Substitutions in a minibinder against an OHCU decarboxylase

A surface that mixes oily side chains with charged groups and open loops poses an awkward problem: a binder gains by covering the apolar parts, but pays for any polar group it strips of water and leaves unpaired. Such was the site on this target, 2-oxo-4-hydroxy-4-carboxy-5-ureidoimidazoline (OHCU) decarboxylase from Rhodococcus. All structures and outcomes here were computed by a prediction model, and none was measured.

Target sequence: MPYTCAEFDALPVPDADAILSECCSSRTWVGRLVDGRPYGARAELLRASDEATAALARDDVADALAGHPRIGERSDHPSSRREQASVGTADARIRDALAEGNREYEERFGHVYLVRASGRSAAELLSILQRRLTHDPETEWNETKAALAEINRVRLEVLVADDSAGPGRKGV

Starting binder, 63 residues: MSLLEIMEAFLEANVPEEEQEELRELFMRFLIRAGFNVSYEEIAEEFAEIVEEYRAEKRRRAQ

Here is the predicted structure of the unmutated complex.
């Protein structure tokens, strides 16, 4: 079960540190979020995460990427691929292009292609990758930090429940 | 559109009630680690694999 924001705010420091470290391996990001408690609402936690991610230096981002799990976008499970042969052929061409584009991206920029894949199609991810491959290094650095912020938001939304009092409240 | 909504829909449709709490915890750990990195279609495939591994592990412990 996800934490309520109140439960998260009340966690002992070592416990909050441990669960936030599962979201992002940047010690700077984790420390700022632990120290920023209590948040009182998930929206404030998410805002603090966006601010903390935007403020990360290059070494902090490198730490975040190094600790990132290398679980691919696909299962290697053969039965899933076999059962979708006709649709899988179309998906396979896009997936092959993504794999090649990922290799090109890593050669050019020196780190993995970081993108929030959830809620996006493979074709959309390829289109984003192809656009980002045209960036100069400074532009792509900003894209990478923006992607990290979005990913940290997705992770925190899994970890902490939205405690809002319901739709339509003014000022909330 | 949330990952938690996808998870709860999968549990409701595919998992007997008596297994749902343990599998919810396993699914949430996966979502935190890697849910951002897979499409919504692939998330269901990953959940199915987690269910298979969970049941295989349960059988091993029962022996």
């Amino acid at each position: 079960m996800p934490y309520t924001c109140a439960e998260f705010d009340a966690l002992p420091v070592p416990d909050a540190d441990a669960i936030l470290s599962e979201c992002c391996s940047s010690r700077t990001w984790v420390g700022r979020l632990v120290d920023g408690r209590p948040y009182g609402a998930r929206a404030e936690l998410l805002r603090a995460s966006d601010e903390a991610t935007a403020a990360l230096a290059r070494d902090d981002v490198a730490d975040a990427l190094a600790g990132h799990p290398r679980i691919g976008e696909r299962s290697d499970h053969p039965s899933s691929r076999r059962e979708q042969a006709s649709v899988g052929t179309a998906d396979a061409r896009i997936r092959d292009a993504l794999a090649e584009g990922n290799r090109e991206y890593e050669e050019r920029f020196g780190h993995v292609y970081l993108v929030r894949a959830s809620g996006r199609s493979a074709a959309e991810l390829l289109s984003i990758l192809q656009r980002r491959l045209t960036h100069d290094p400074e532009t792509e650095w900003n894209e990478t930090k923006a992607a990290l912020a979005e990913i940290n938001r997705v992770r925190l939304e899994v970890l902490v429940a939205d405690d809002s009092a319901g739709p339509g409240r003014k000022g909330v | 559109m949330s990952l938690l909504e996808i998870m709860e829909a999968f549990l409701e449709a595919n998992v007997p009630e008596e297994e749902q709490e343990e599998l919810r915890e396993l699914f949430m750990r996966f979502l935190i680690r890697a849910g951002f990195n897979v499409s919504y279609e692939e998330i269901a495939e990953e959940f199915a694999e987690i269910v298979e591994e969970y049941r295989a592990e349960k059988r091993r412990r029962a022996q």

In the starting model, binder Leu3 and Leu4 in the first helix, and Met28, Leu31 and Ile32 in the second, gathered around target Val158. The following binder loop laid Phe36 against target His68, Ile151 and Arg155, and the third helix set Tyr40 against target Ser118 and Gly119. Each mutant was made from, and compared with, the best design so far, called the template. All substitutions were in the binder.

1. R33H was predicted to be harmful. Arg33, late in the second helix, had hydrogen-bonded through its backbone to target Arg155, whereas histidine only grazed that residue. The binder moved, and a new salt bridge from its Glu49 to target Arg82 did not compensate. Histidine has the same backbone groups, so the bond was probably lost through repositioning.

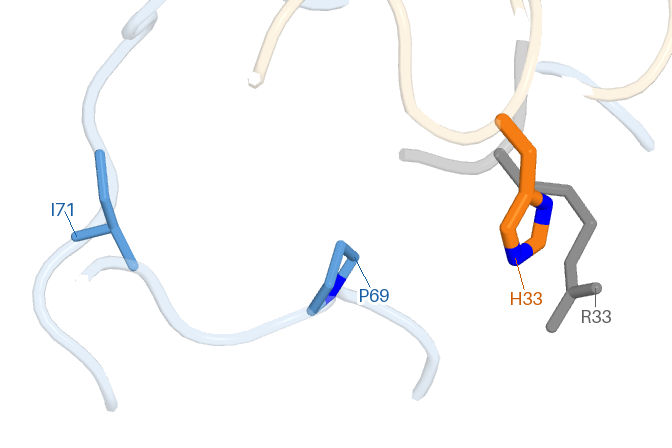
R33H near target Pro69 and Ile71, with the old side chain in gray, the new one in orange and target residues in blue. Dashes in these pictures mark polar contacts in a single prediction; the text goes by what most predictions agree on, which may be fewer bonds.

2. The prediction for I32V was harmful. Ile32, in the second helix, had rested against target Glu22, Cys23, Val158 and Leu159. Valine kept most of this, along with the backbone hydrogen bond to target Arg155, but no longer reached Cys23. Being one carbon shorter, it probably filled the space less completely.

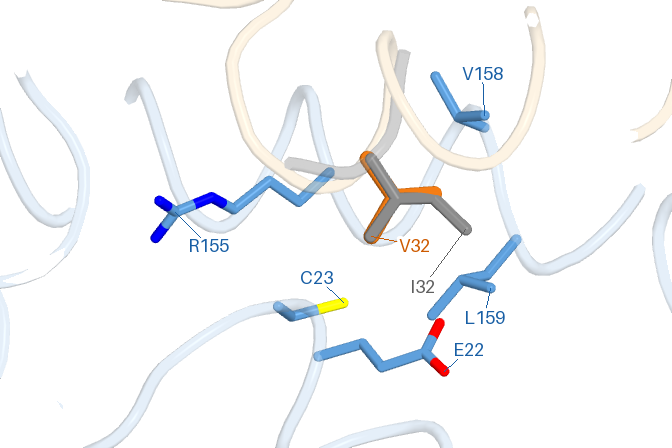
I32V among target Glu22, Cys23, Arg155, Val158 and Leu159.

3. F36M, in the loop, was predicted to do harm. Methionine still lay against target Ile151 and Arg155 and added Arg116 and Val154, but left His68. Of phenylalanine's backbone hydrogen bonds to target Ala117 and Ser118, only the first survived. Binder Asn37 gained contacts with target His68 and Pro69, yet the flexible chain apparently disturbed the backbone pairing while still taking up room.

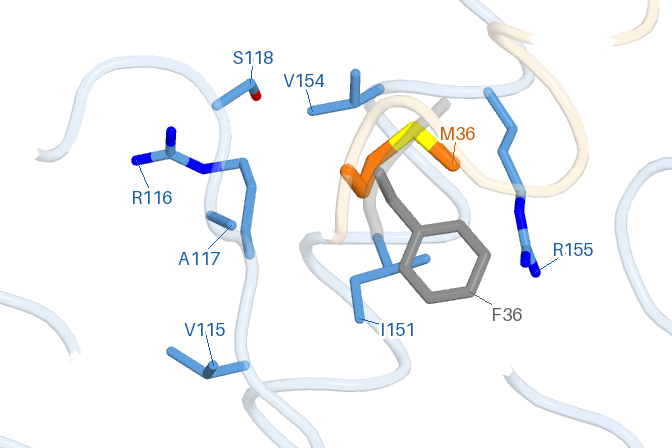
F36M beside target Arg116, Ala117, Ser118, Ile151, Val154 and Arg155.

4. N37D came out as harmful in the prediction. Both side chains at this loop position merely brushed target Ile71 and Ala117, but the binder shifted and its Ile32 lost target Cys23. Aspartate adds a charge and gives up the amide's ability to donate hydrogen bonds, although the local contacts did not explain the result.

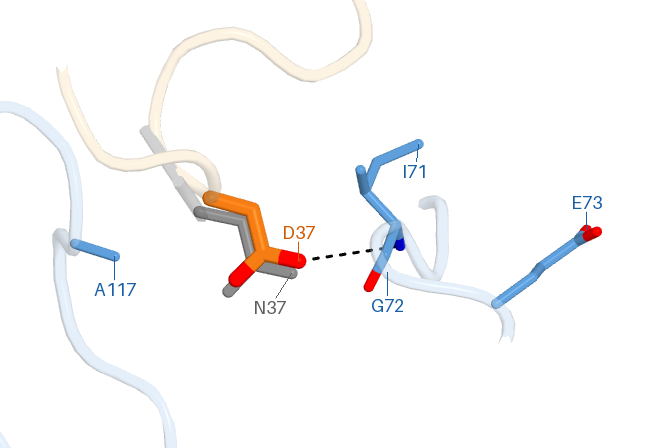
N37D near target Ile71, Gly72, Glu73 and Ala117.

5. L3F+I32Y+N37D+E46A was predicted to be very harmful. The model could not place this binder with confidence, so no new contacts could be read. Aromatic rings had replaced Leu3 and Ile32, both neighbors of target Val158, and may have crowded that patch. N37D had already been unfavorable alone, while binder Glu46 had scarcely met target Arg74. The blame could not be divided.

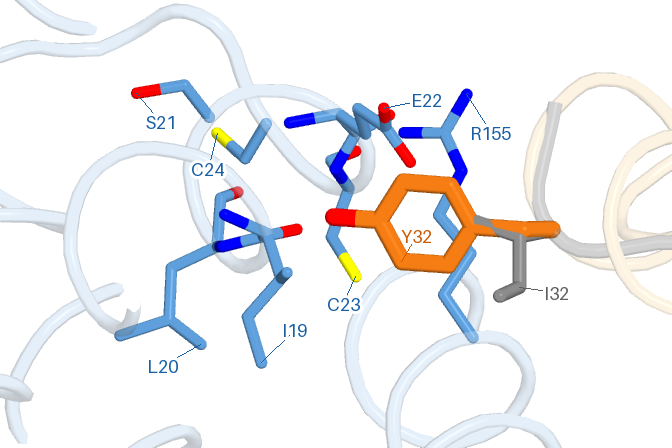
I32Y, laid onto the earlier design's pose, near target Ile19, Glu22, Cys23 and Arg155.

6. For E21M+A34E+Y40H+E46K, the predicted effect was harmful. His40 kept tyrosine's contact with target Ser118, but hydrogen-bonded to the backbone of Gly119 instead of lying against it. Binder Met21 and Lys46 had no lasting partners, and Glu34 just skimmed target Arg74. Binder Arg33 gained a salt bridge to target Glu22, to no net benefit. The smaller ring at position 40 may have covered the target loop less well, but it was not tested alone.

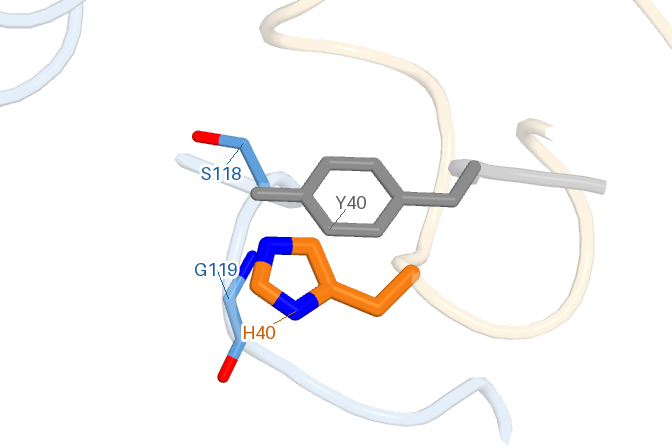
Y40H beside target Ser118 and Gly119.

7. I32L was predicted to be severely harmful, and left no reliable bound arrangement. Leucine matches isoleucine in size and oiliness but branches one carbon farther from the backbone. Together with the valine mutant, this suggested that the space between target Glu22, Cys23, Val158 and Leu159 selected for shape as well as volume.

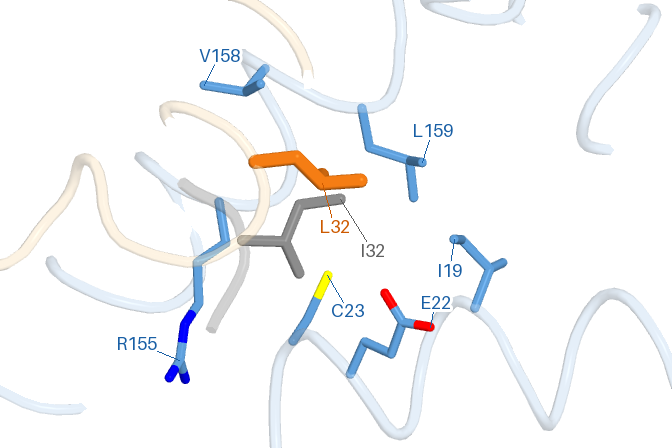
I32L among target Ile19, Glu22, Cys23, Arg155, Val158 and Leu159.

8. F36G was predicted to be very helpful, and the mutant became the template. Glycine gave up all the ring's contacts but kept the backbone hydrogen bond to target Ala117. As the binder resettled, its Gly35 backbone bonded to target Arg155, and its Asn37 both touched and hydrogen-bonded to target His68. These gains came despite the loss of the position 36 bond to target Ser118, and of Ile32's links to target Cys23 and Arg155. Glycine needs little room and allows unusual backbone angles, which probably let the loop seat itself better.

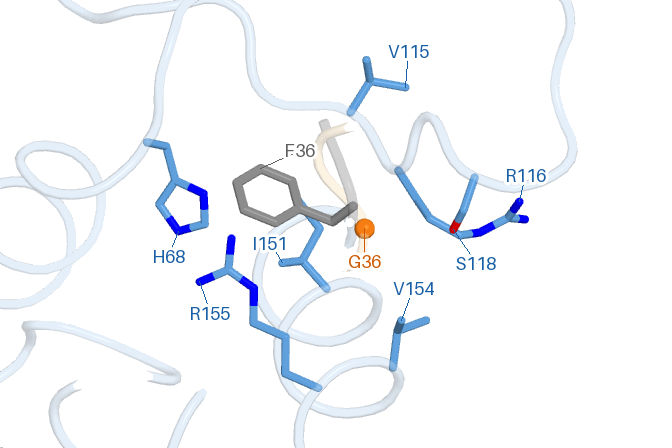
F36G near target His68, Arg116, Ser118, Ile151, Val154 and Arg155.

9. With R33L, the prediction was harmful. Leucine preserved the backbone hydrogen bond to target Arg155 and added contact with target Glu22, so no lost contact explained the outcome. Like histidine earlier, it lacked arginine's reach and dependable positive charge, which may have mattered near an acidic residue.

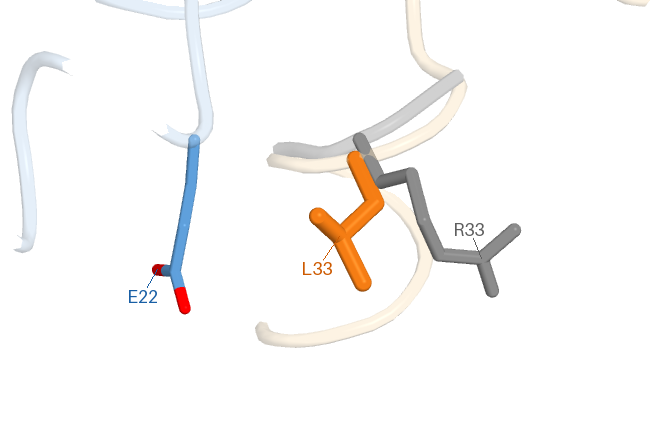
R33L beside target Glu22.

10. L4H+R24Q+L31M+G35S was predicted to do great harm. The altered residues themselves looked well accommodated: His4 and Met31 stayed on target Val158, His4 added target Pro2 and a hydrogen bond to the Val158 backbone, and Ser35 kept the backbone bond to target Arg155. Position 24 remained marginal. However, the binder moved, pulling its Leu3 off target Val154 and Val158 and its Met28 off target Met1. Weakened apolar packing was a plausible cause, though no single substitution could be blamed.

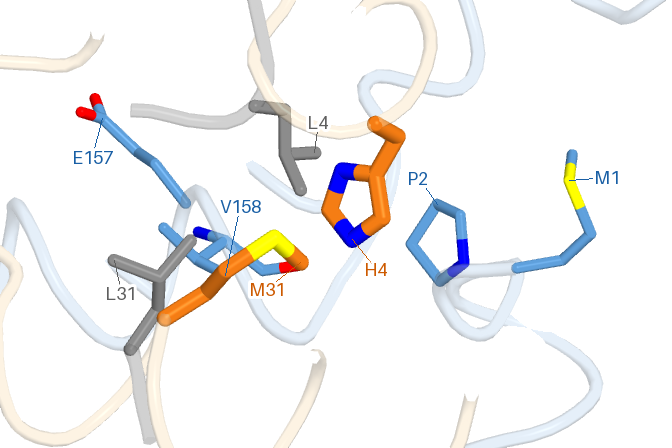
L4H and L31M near target Met1, Pro2, Glu157 and Val158.

11. E49Y was predicted to be harmless, with no real gain, so the template stood. Glu49, in the third helix, had no persistent partner, while tyrosine lay against target His77 and Pro78. Rings often sit well on proline, but this peripheral contact apparently added little.

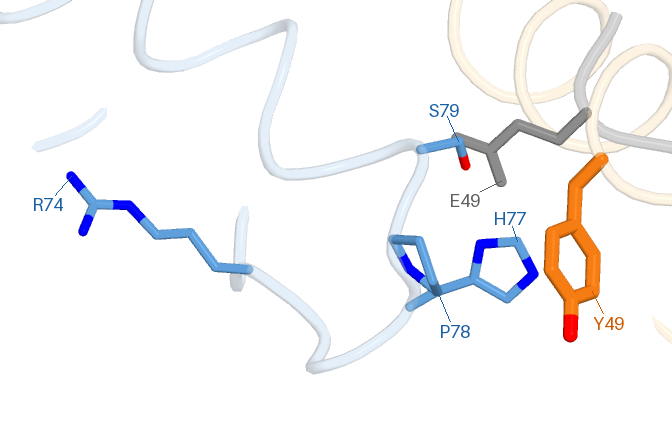
E49Y near target Arg74, His77, Pro78 and Ser79.

12. M28I proved neutral in the prediction and was not kept. From the second helix, isoleucine touched target Met1 and Pro2 just as methionine had, while binder Ile32 traded target Val158 for Cys23. The start of the target chain seemed to accept either apolar shape.

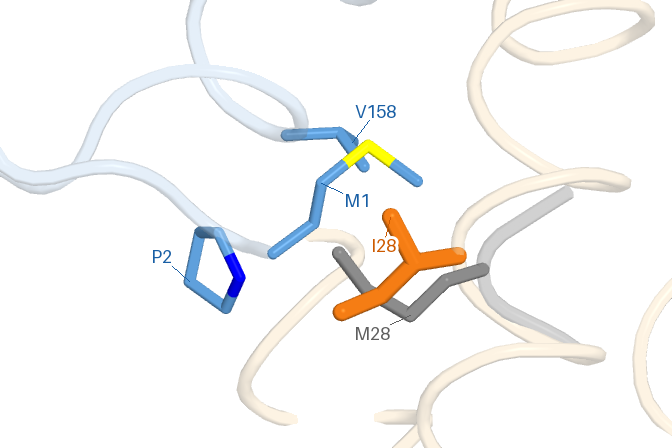
M28I near target Met1, Pro2 and Val158.

13. G36L was predicted to be highly harmful. Gly36 had paired its backbone with target Ala117; with leucine, no trustworthy complex emerged. Restoring a side chain probably obstructed the loop's approach or restricted its bend. That reading also fitted phenylalanine and methionine, which could be accommodated but fared worse than glycine.

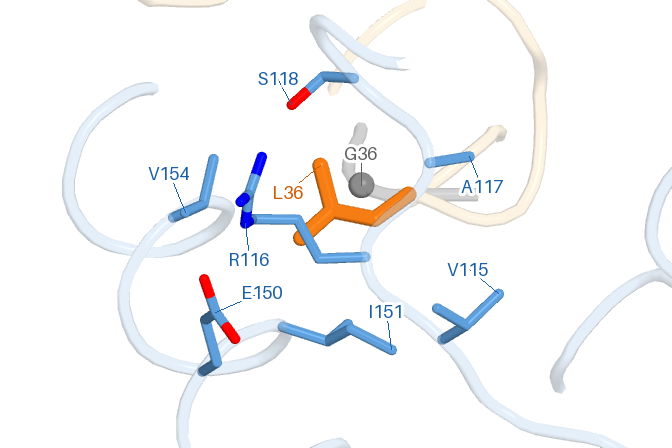
G36L near target Val115, Arg116, Ala117, Ser118, Ile151 and Val154.

14. M28H+A34H+S39T+E46D was predicted to be helpful, and all four substitutions entered the template. His28 retained the contacts with target Met1 and Pro2 and added hydrogen bonds to the backbones of Met1 and Val158, as suits a ring with polar nitrogens. Binder His34, Thr39 and Asp46 made only glancing contacts. Elsewhere, binder Leu4 gained target Pro2 and the Gly36 backbone bonded to target Ser118, while binder Asn37 lost its packing against target His68. His28 offered the most visible explanation, but the credit belonged to the group.

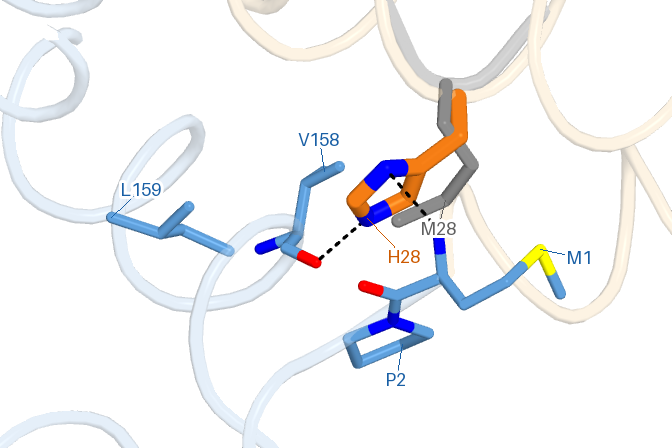
M28H near target Met1, Pro2, Val158 and Leu159.

15. The model predicted H28Y to be harmless but no improvement, and histidine stayed. Tyrosine kept the contacts with target Met1 and Pro2 and the hydrogen bond to the Met1 backbone, but lay against Val158 instead of bonding to it. Binder Ile32 gained target Leu159 as binder Leu4 lost Pro2. The exchanges apparently balanced, so either polar ring could serve.

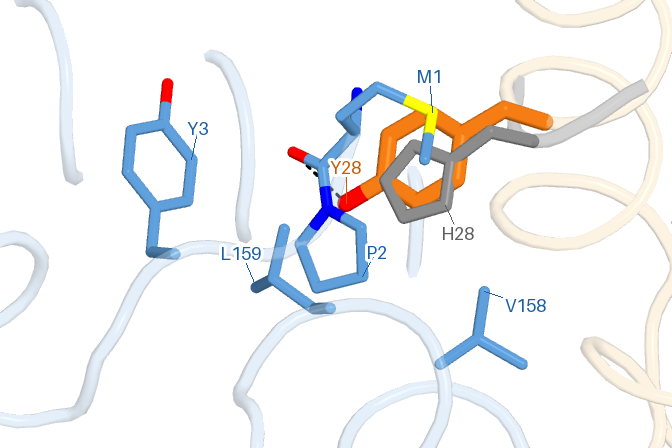
H28Y near target Met1, Pro2, Tyr3, Val158 and Leu159.

16. E25H made no appreciable predicted difference and was not adopted. Glu25, in the second helix, had hydrogen-bonded to the backbone of target Met1, whereas histidine held no regular contact. A bond at an exposed chain end competes with water, which may be why it was dispensable.

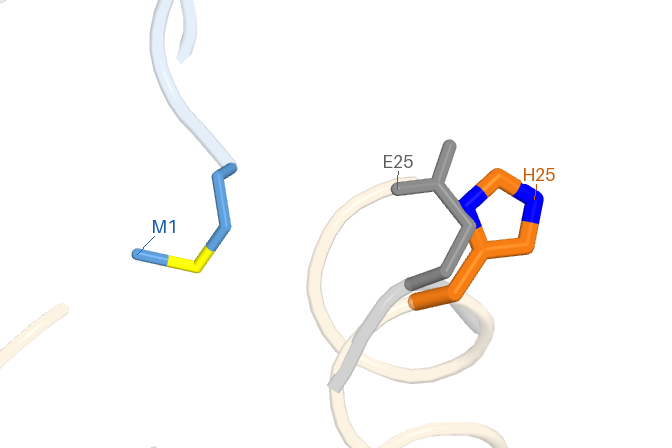
E25H near target Met1.

17. L3R+R33Y+N37S+E49R was predicted to be extremely harmful, and the binder's placement became uncertain. Arginine put a charge where Leu3 had covered target Val154 and Val158. Tyrosine could not replace Arg33's salt bridge with target Glu22. Serine was shorter than Asn37, which had hydrogen-bonded to target His68 and Arg155 and touched Pro69. Binder Glu49 had been only near the surface, by target Arg81 and Arg82, which might repel an arginine. Any of these could have contributed.

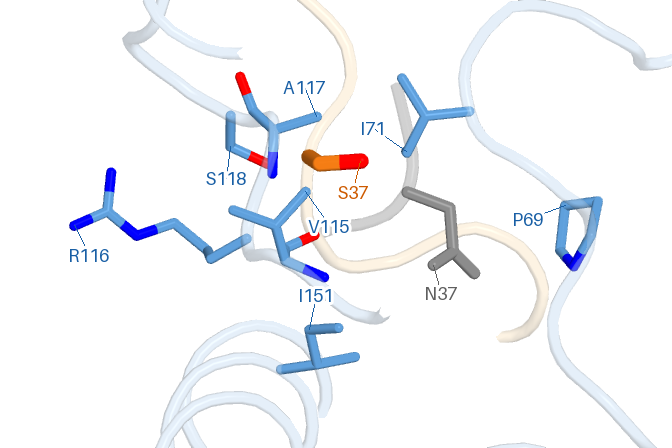
N37S, laid onto the earlier design's pose, near target Pro69, Ile71, Arg116, Ala117 and Ser118.

18. The predicted effect of H28K+R29K+F30D+L31M, all in the second helix, was harmful. Lys28 touched target Met1 and Val158 but lost Pro2 and histidine's hydrogen bonds. Lys29 did not sustain Arg29's salt bridge with target Glu22, despite having the same charge. Met31 stayed on target Val158. Position 30 had no steady target partner, though aspartate there may have destabilized the binder's own helix. These effects could not be separated.

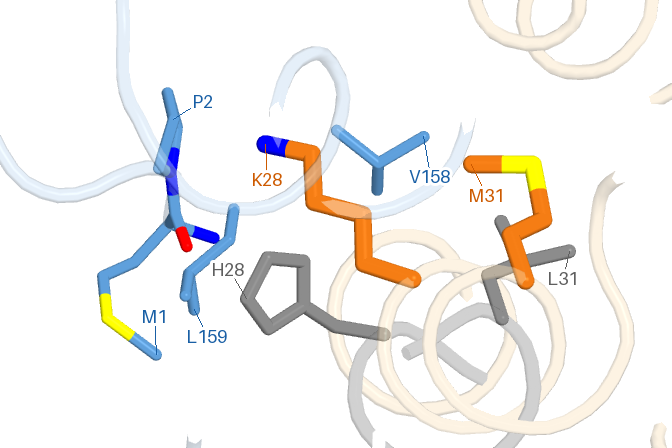
H28K and L31M near target Met1, Pro2, Val158 and Leu159.

The best design was mutant 14, carrying M28H+A34H+F36G+S39T+E46D relative to the start. It was predicted to be far better than the starting binder, and its interface was modelled with confidence.

Final binder: MSLLEIMEAFLEANVPEEEQEELRELFHRFLIRHGGNVTYEEIAEDFAEIVEEYRAEKRRRAQ

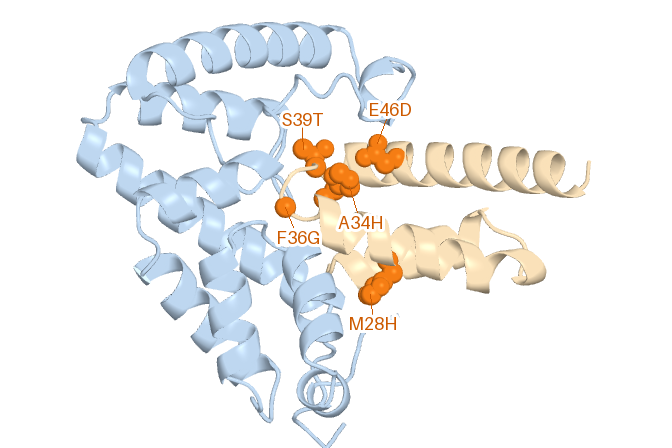
The final complex, with the target in pale blue, the binder in pale orange and side chains that differ from the start as orange spheres.

The predictions favored a binder that combined apolar packing with a closely fitted loop. Binder Leu3, Leu4, Leu31 and Ile32 covered target Val158 and its surroundings, and position 32 preferred isoleucine even to its nearest relatives. In the loop, glycine at position 36 gave the clearest gain. The backbones of binder Gly35, Gly36 and Val38 bonded to target Arg155, Ala117 and Ser118, while binder Asn37 supplied a neutral amide for target His68 and Arg155.

Around this core, the predictions favored arginine at binder position 33, which joined Arg29 in pairing with target Glu22. Binder position 28 accepted histidine or tyrosine against the start of the target chain, and Tyr40 covered target Ser118 and Gly119, although the evidence for positions 3, 4, 29, 31 and 40 came only from contacts and combined mutants. Binder positions 25 and 49 tolerated the single substitutions tried. The changes to avoid were a bulky side chain at 36, a reshaped one at 32, the loss of arginine at 33 and aspartate at 37.